# Fitting a two-helix minibinder to a Bro-N domain-containing protein

A phenylalanine sits near the end of a short helix in the Bro-N domain-containing protein from Enterobacterales, offering a flat, nonpolar ring to an approaching partner. A tyrosine and a second phenylalanine lie nearby, and charged side chains border the patch. The binder is a 64-residue miniprotein that lays two helices across this surface. All structures and outcomes here are computed, with no laboratory measurement behind them.

Target sequence: MAALSIQPISFSFRETHDIRIHLINAEPWFCLKDVCEVLTVDRTSRLLRELDRKGWANCHTSTEGGEQQLVYVNEPNLYRIIFRSNKPEAKQFQNWVFDDVLPTIK

Starting binder sequence: SEEELEEIERYLKYYKVAKRVSQEFLDNPEDIGLSEETIENIREFLRNVERRIRKLKKEYIEAL

Structure prediction before any mutation:
Amino acid sequence: MAALSIQPISFSFRETHDIRIHLINAEPWFCLKDVCEVLTVDRTSRLLRELDRKGWANCHTSTEGGEQQLVYVNEPNLYRIIFRSNKPEAKQFQNWVFDDVLPTIK
Amino acid sequence: SEEELEEIERYLKYYKVAKRVSQEFLDNPEDIGLSEETIENIREFLRNVERRIRKLKKEYIEAL
């Protein structure tokens, strides 16, 4: 019951990017599009083939253009995305998750 | 307090997930086709996670 949310929670990364997060069964699921914008990843379908299929799903998300099905990834898949990035932002992003996001989720 | 202990246990859960995923990659790097640069990034990430785990375990004992 409390595991499904229609409205995601937004967290600000460095005041330049907002990352939408759904809480599903009290676990954080991260909007893949938002993560890929931070890490400058353009080929999300290629990325999805490298992730654990049980660790990503479509969720309804209200956007400026209306309701959309956006992909969300769980915590293990988030780390898999981070590991494959050589961008400088990846280090800052992982510390942001550890220092700012996870402490807020209860 | 019980609230402090529960919070620390939740953080430990998250860090243990990060550690497990890191180990999966490092256990079979040639099978996955990881570059040397990526392997080093994962090792650095794992060292950071282990440091955080050690700190939390110490805080847990102090909160008992």

That ring is the target's F83, and its aromatic neighbors are Y79 and F98. The binder covers them with Y15, V17, A18, V21, S22 and F25 from helix 1, and I42, F45, V49 and R52 from helix 2. Around the edge, binder K13, E24, E44 and R52 form salt bridges with target E27, R80, K91 and D99, respectively.

Every change is in the binder. Each trial is made from, and compared with, the current lead, initially the starting design.

## Trial 1: V17T + V21S + N48G

V17T + V21S + N48G underperforms badly in silico, and no reliable complex emerges. In the lead, both valines rest against target P76 and Y79, while N48 hydrogen-bonds to target N95. Hydroxyl groups plausibly suit that nonpolar surface poorly, and glycine can weaken a helix, but the effects cannot be separated.

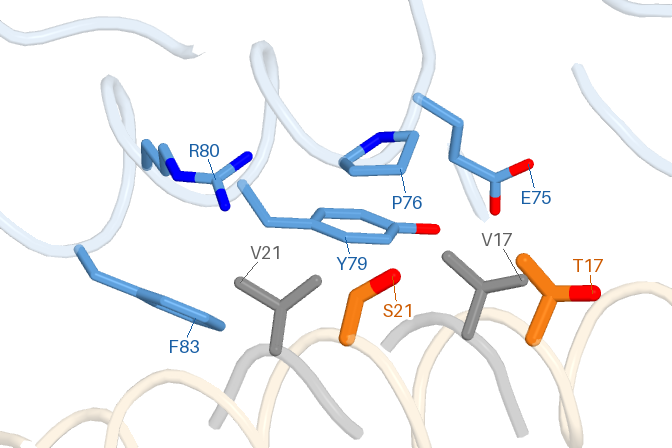
V21S and V17T beside target E75, P76, Y79, R80 and F83, with old side chains gray, new ones orange and target residues blue. These views use one predicted model apiece and draw its polar contacts as dashes; the text counts only contacts that most of the models share.

## Trial 2: R10Y + I42F

R10Y + I42F is expected to hurt greatly, leaving the binder's placement uncertain. R10 had hydrogen-bonded to the backbone of target I105 and lain against K106, and I42 had touched F83. Tyrosine may be a poor substitute for arginine's flexible hydrogen-bond donor, or the larger ring at 42 may crowd the interface.

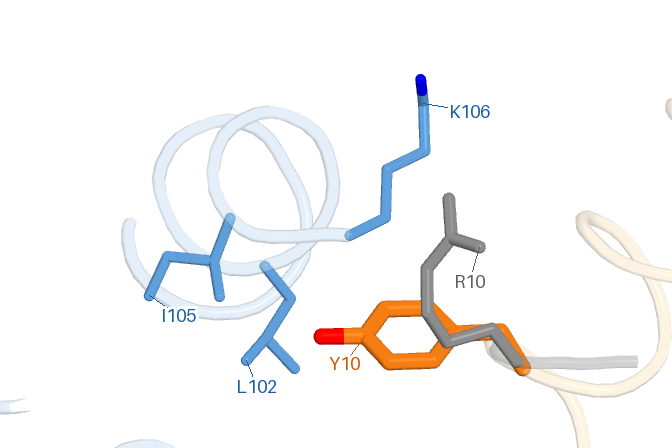
R10Y near target L102, I105 and K106.

## Trial 3: S22L + N41E

S22L + N41E is far inferior by the score, again without a dependable docking. The small S22 sits against target F83, where leucine may not fit. N41 only grazes target S85 and N86, so its contacts say little about the glutamate.

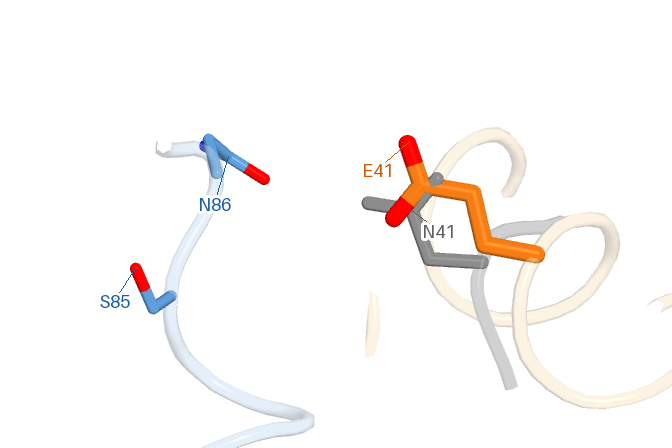
N41E beside target S85 and N86.

## Trial 4: V17W + N41H

V17W + N41H is expected to reduce affinity sharply, and the prediction settles on no clear arrangement. V17 nestles against target E75, P76 and Y79, whereas N41 is peripheral. An indole too large for the valine's niche is a reasonable, unproven explanation.

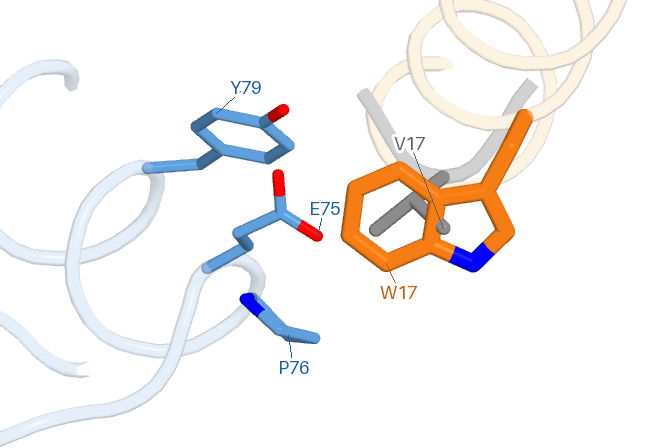
V17W with target E75, P76 and Y79.

## Trial 5: V17I + K55Q

V17I + K55Q performs about as well as the lead in silico. Isoleucine keeps the valine's partners, target E75, P76 and Y79, and neither residue at 55 engages the target steadily. Helix 2 loses contacts with target Y79, N95 and F98 at no evident net cost. The starting design remains the lead.

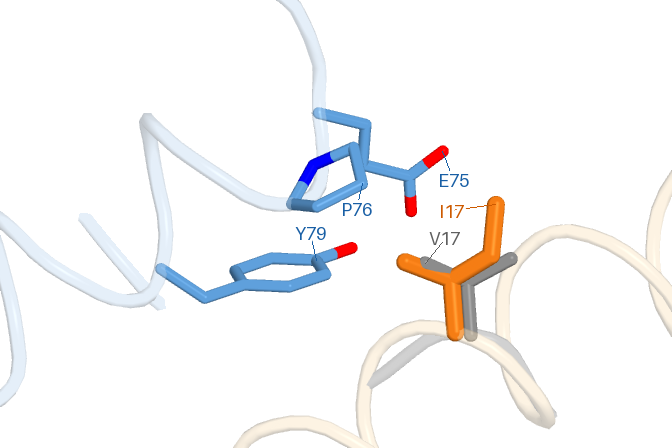
V17I against target E75, P76 and Y79.

## Trial 6: V17I + E44H + F45L

V17I + E44H + F45L is inferior by the score. I17 again preserves its contacts, but H44 replaces the salt bridge to target K91 with a hydrogen bond and packing. L45 retains target F83 and Q94 and picks up K91, while giving up Y79 and F98. The lost charge pair, the reduced aromatic contact or both could be responsible.

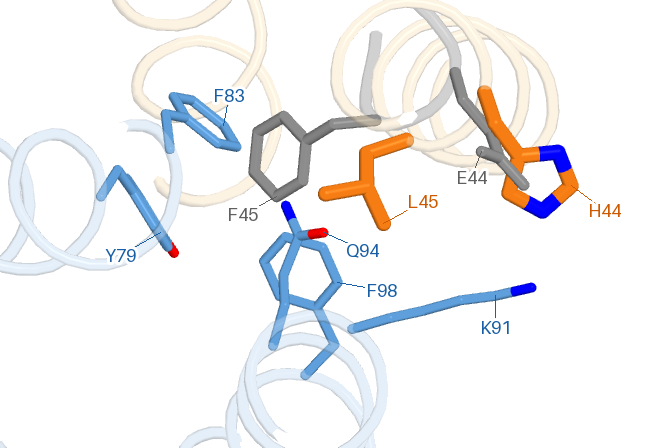
F45L and E44H among target Y79, F83, K91, Q94 and F98.

## Trial 7: I32F + F45L

I32F + F45L is expected to leave affinity about the same, so neither change is kept. L45 again falls short of target Y79 and F98. In the binder's loop, position 32 goes from scarcely meeting target R84 to forming a hydrogen bond with it through backbone. Leucine at 45 is thus tolerable here, with E44 intact and the loop possibly compensating.

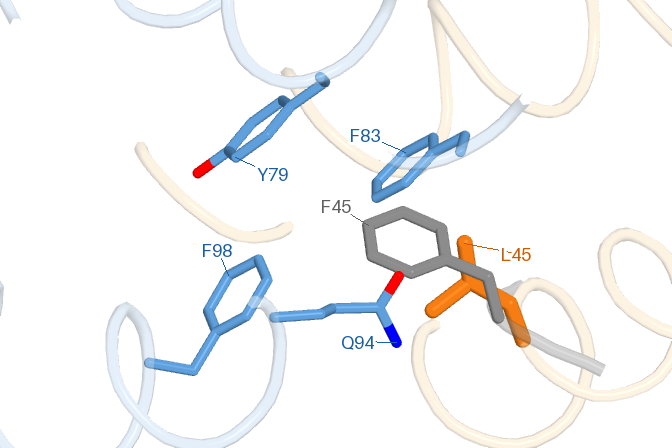
F45L with target Y79, F83, Q94 and F98.

## Trial 8: T38Q + E50L

T38Q + E50L outperforms the lead by a wide margin in silico, and both changes are carried forward. T38 only brushed target F83 and N86. The longer glutamine hydrogen-bonds to the backbone of R84 and rests on N86, and an amide suits the backbone groups left unpaired where a helix ends. Position 50 has no steady target contact before or after, though leucine could help by stabilizing the binder.

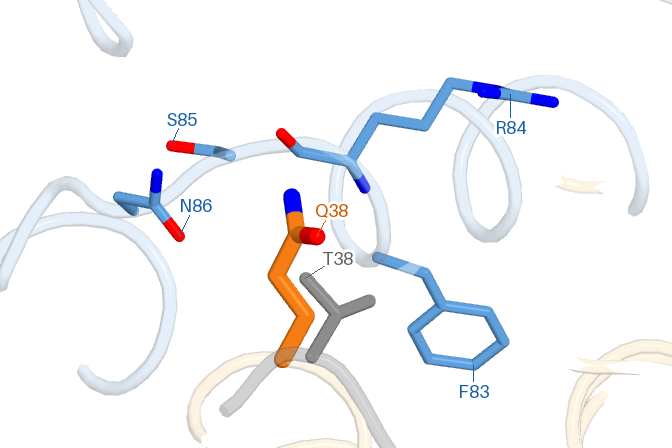
T38Q beside target F83, R84, S85 and N86.

## Trial 9: Y15K + F25I + R52A

Y15K + F25I + R52A is expected to hurt severely, and no trustworthy binding geometry remains. In the lead, Y15 and R52 both touch target F98, R52 pairs with D99, and F25 covers R80 and F83. Removing two rings and a salt bridge together obscures which loss matters.

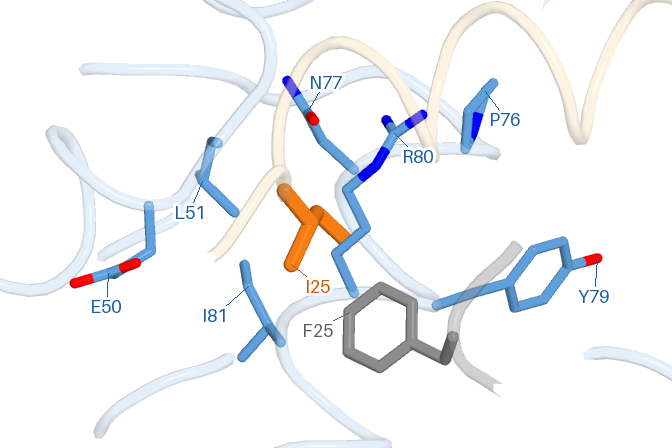
F25I, laid onto the earlier design's pose, near target P76, N77, Y79, R80 and I81.

## Trial 10: K13E + I42A + F45S

K13E + I42A + F45S is level with the lead by the score and is not adopted. E13 forfeits the salt bridge to target E27, and A42 hardly reaches F83. S45 gives up Y79 and F98 but still touches F83 and hydrogen-bonds to Q94. Binder Y14 gains contact with target P103 and K106, yet the contacts do not really explain why so much trimming costs so little.

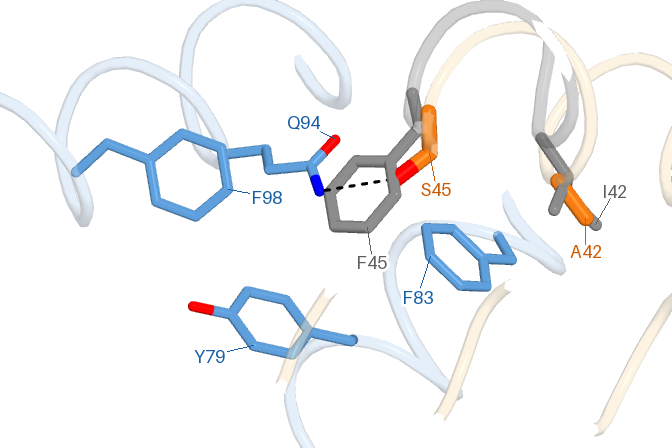
F45S and I42A near target Y79, F83, Q94 and F98.

## Trial 11: E44G + F45N

E44G + F45N underperforms heavily in silico. Glycine abandons target K91, and N45 holds only Q94, by packing and a hydrogen bond. Since serine at 45 was tolerated, loss of the ring seems an insufficient explanation. The missing salt bridge, a more flexible helix or asparagine's failure to reach F83 may contribute.

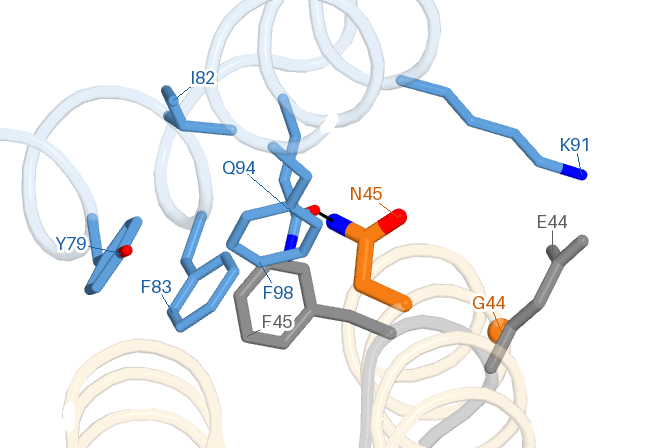
E44G and F45N with target Y79, F83, K91, Q94 and F98.

## Trial 12: A18T + E24Y

A18T + E24Y is expected to reduce affinity greatly, with no credible complex predicted. The methyl group of A18 fits against target Y79 and F98, where a branched side chain may lack room. Tyrosine at 24 also removes the charge that pairs with target R80.

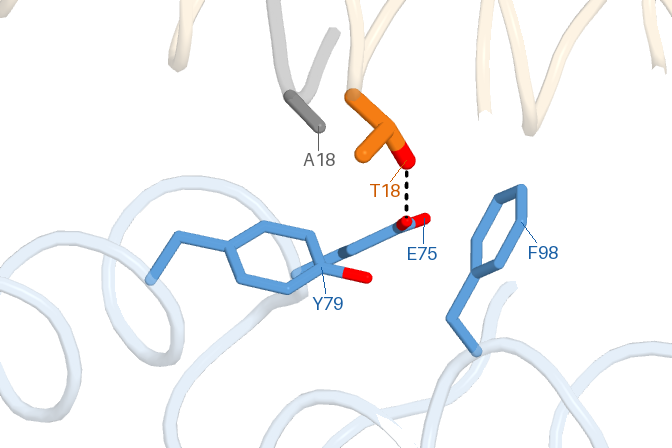
A18T beside target E75, Y79 and F98.

## Trial 13: Y11L + I32F

Y11L + I32F is superior by the score, and the variant becomes the current lead. Y11 touched target P103, while leucine reaches L102 as well, a natural aliphatic pairing. Position 32 again makes its backbone hydrogen bond with target R84, and binder R52 gains one to N95, although V21 slips off Y79 and F83. Neither change is tested alone, so the credit stays with the pair.

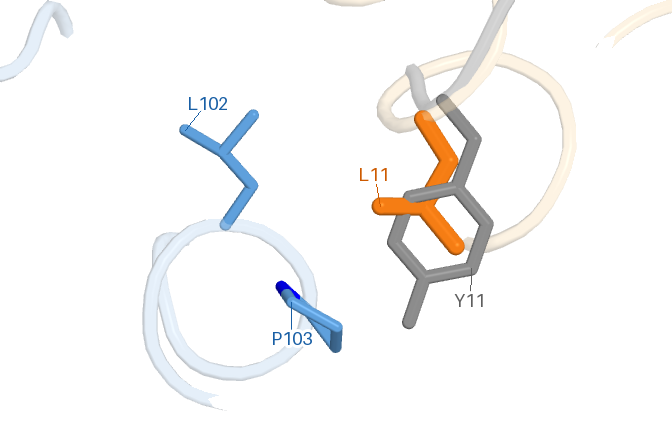
Y11L against target L102 and P103.

## Trial 14: Y15A + Q38V

Y15A + Q38V is expected neither to help nor to hurt, and the lead stands. Alanine still touches target F98, suggesting that the tyrosine ring is dispensable. V38 trades the hydrogen bond to target R84 for packing on N86, while binder R10 gains backbone partners in L102 and P103. These shifts may offset one another.

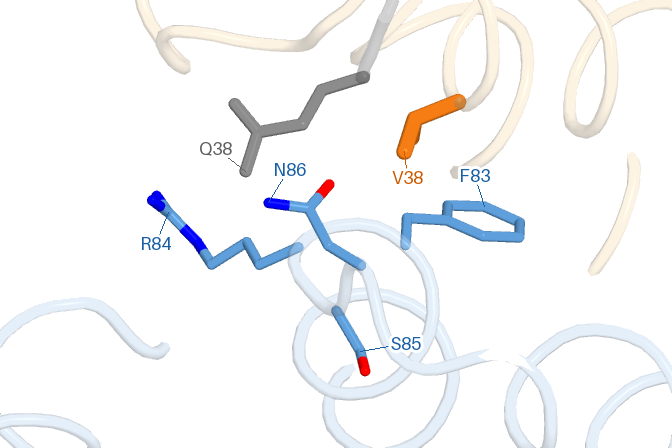
Q38V near target F83, R84, S85 and N86.

## Trial 15: Y14F + F25A + F45Y

Y14F + F25A + F45Y underperforms in silico. F14 keeps target P28, E75 and L102 and adds I105. A25 retains F83 but no longer covers R80. Y45 keeps F83 and Q94 while exchanging Y79 and F98 for I82 and K91. Thinner packing at 25 and the shifted ring at 45 are both plausible causes.

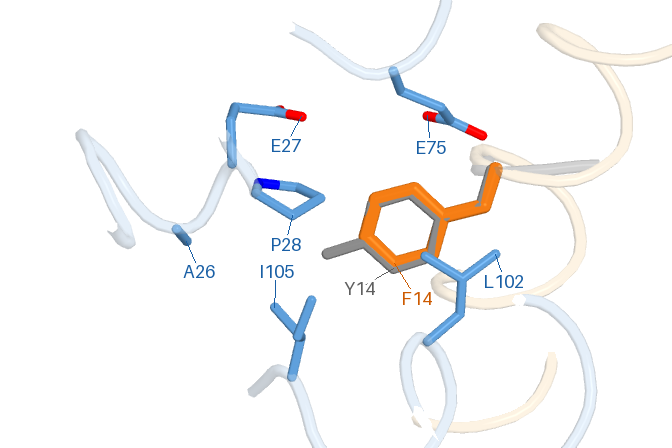
Y14F among target E27, P28, E75, L102 and I105.

## Trial 16: L11R + N41Y

L11R + N41Y is expected to reduce affinity. R11 gives up leucine's packing on target L102 and P103, making only glancing contact. The once peripheral position 41 now touches F83 and hydrogen-bonds to Q94, but binder Q38 loses its bond to R84. The new contacts apparently do not repay these losses.

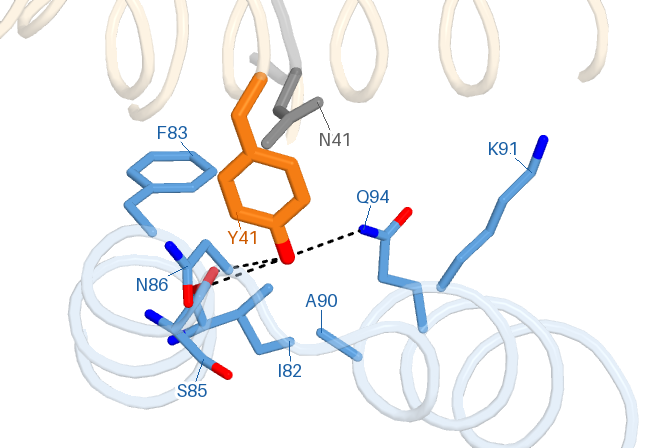
N41Y with target F83, S85, N86, K91 and Q94.

## Trial 17: Y14H + Y15A + N48K

Y14H + Y15A + N48K is expected to enhance affinity, and all three changes are kept. H14 preserves packing on target P28, E75 and L102 and adds a hydrogen bond to E75, while A15 still meets F98. K48 keeps the bond to N95, lays its chain on F98 and forms a salt bridge with D99. Both new polar interactions suit the site's acidic border, though their shares of the gain are unknown. Elsewhere, binder V21 regains target Y79 and F83, while L11 loses L102.

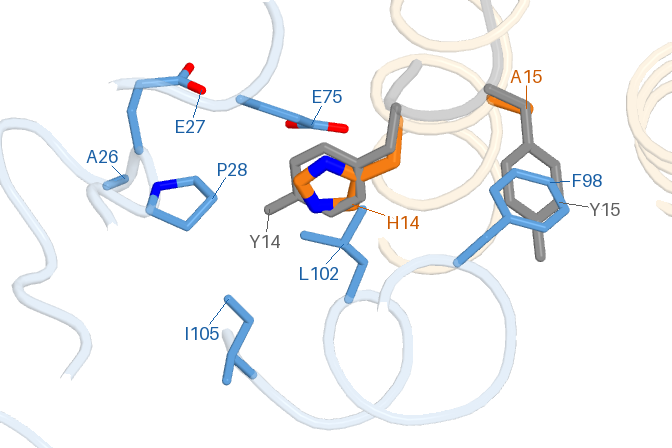
Y14H and Y15A near target P28, E75, F98 and L102.

## The resulting design

The design from trial 17 is the best overall, carrying Y11L + Y14H + Y15A + I32F + T38Q + N48K + E50L. It far outperforms the start in silico, and its interface is predicted with confidence.

Final binder sequence: SEEELEEIERLLKHAKVAKRVSQEFLDNPEDFGLSEEQIENIREFLRKVLRRIRKLKKEYIEAL

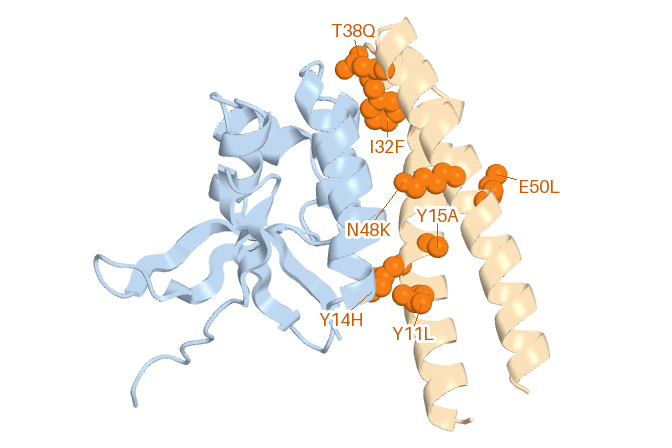
The whole final complex, with the target pale blue, the binder pale orange and side chains that differ from the start as orange spheres.

## What this target wants from a binder

The predictions favor close nonpolar cover over target P76, Y79, F83 and F98. Binder position 17 suits valine or isoleucine, and the best design keeps valine at 21, small residues at 15, 18 and 22, and phenylalanine at 25. F45 spans the aromatic patch, although leucine and serine are tolerated in some combinations. Leucine at 11 is favored beside target P103, together with phenylalanine at 32 beside R84.

At the border, the predictions favor complementary polar groups: H14 for target E75, E24 for R80, E44 for K91, and K48 and R52 for D99. R10 and Q38 hydrogen-bond to the target's backbone at either end of the site, though valine can stand in at 38.

The models argue against added bulk at 17, 18, 22 and 42, polar replacements for the helix 1 valines, glycine within helix 2, long basic side chains at 11 and 15, and loss of the ring at 25 or the acids at 24 and 44. Each caution comes from combined changes, so it is firmer for the combination than for any single residue.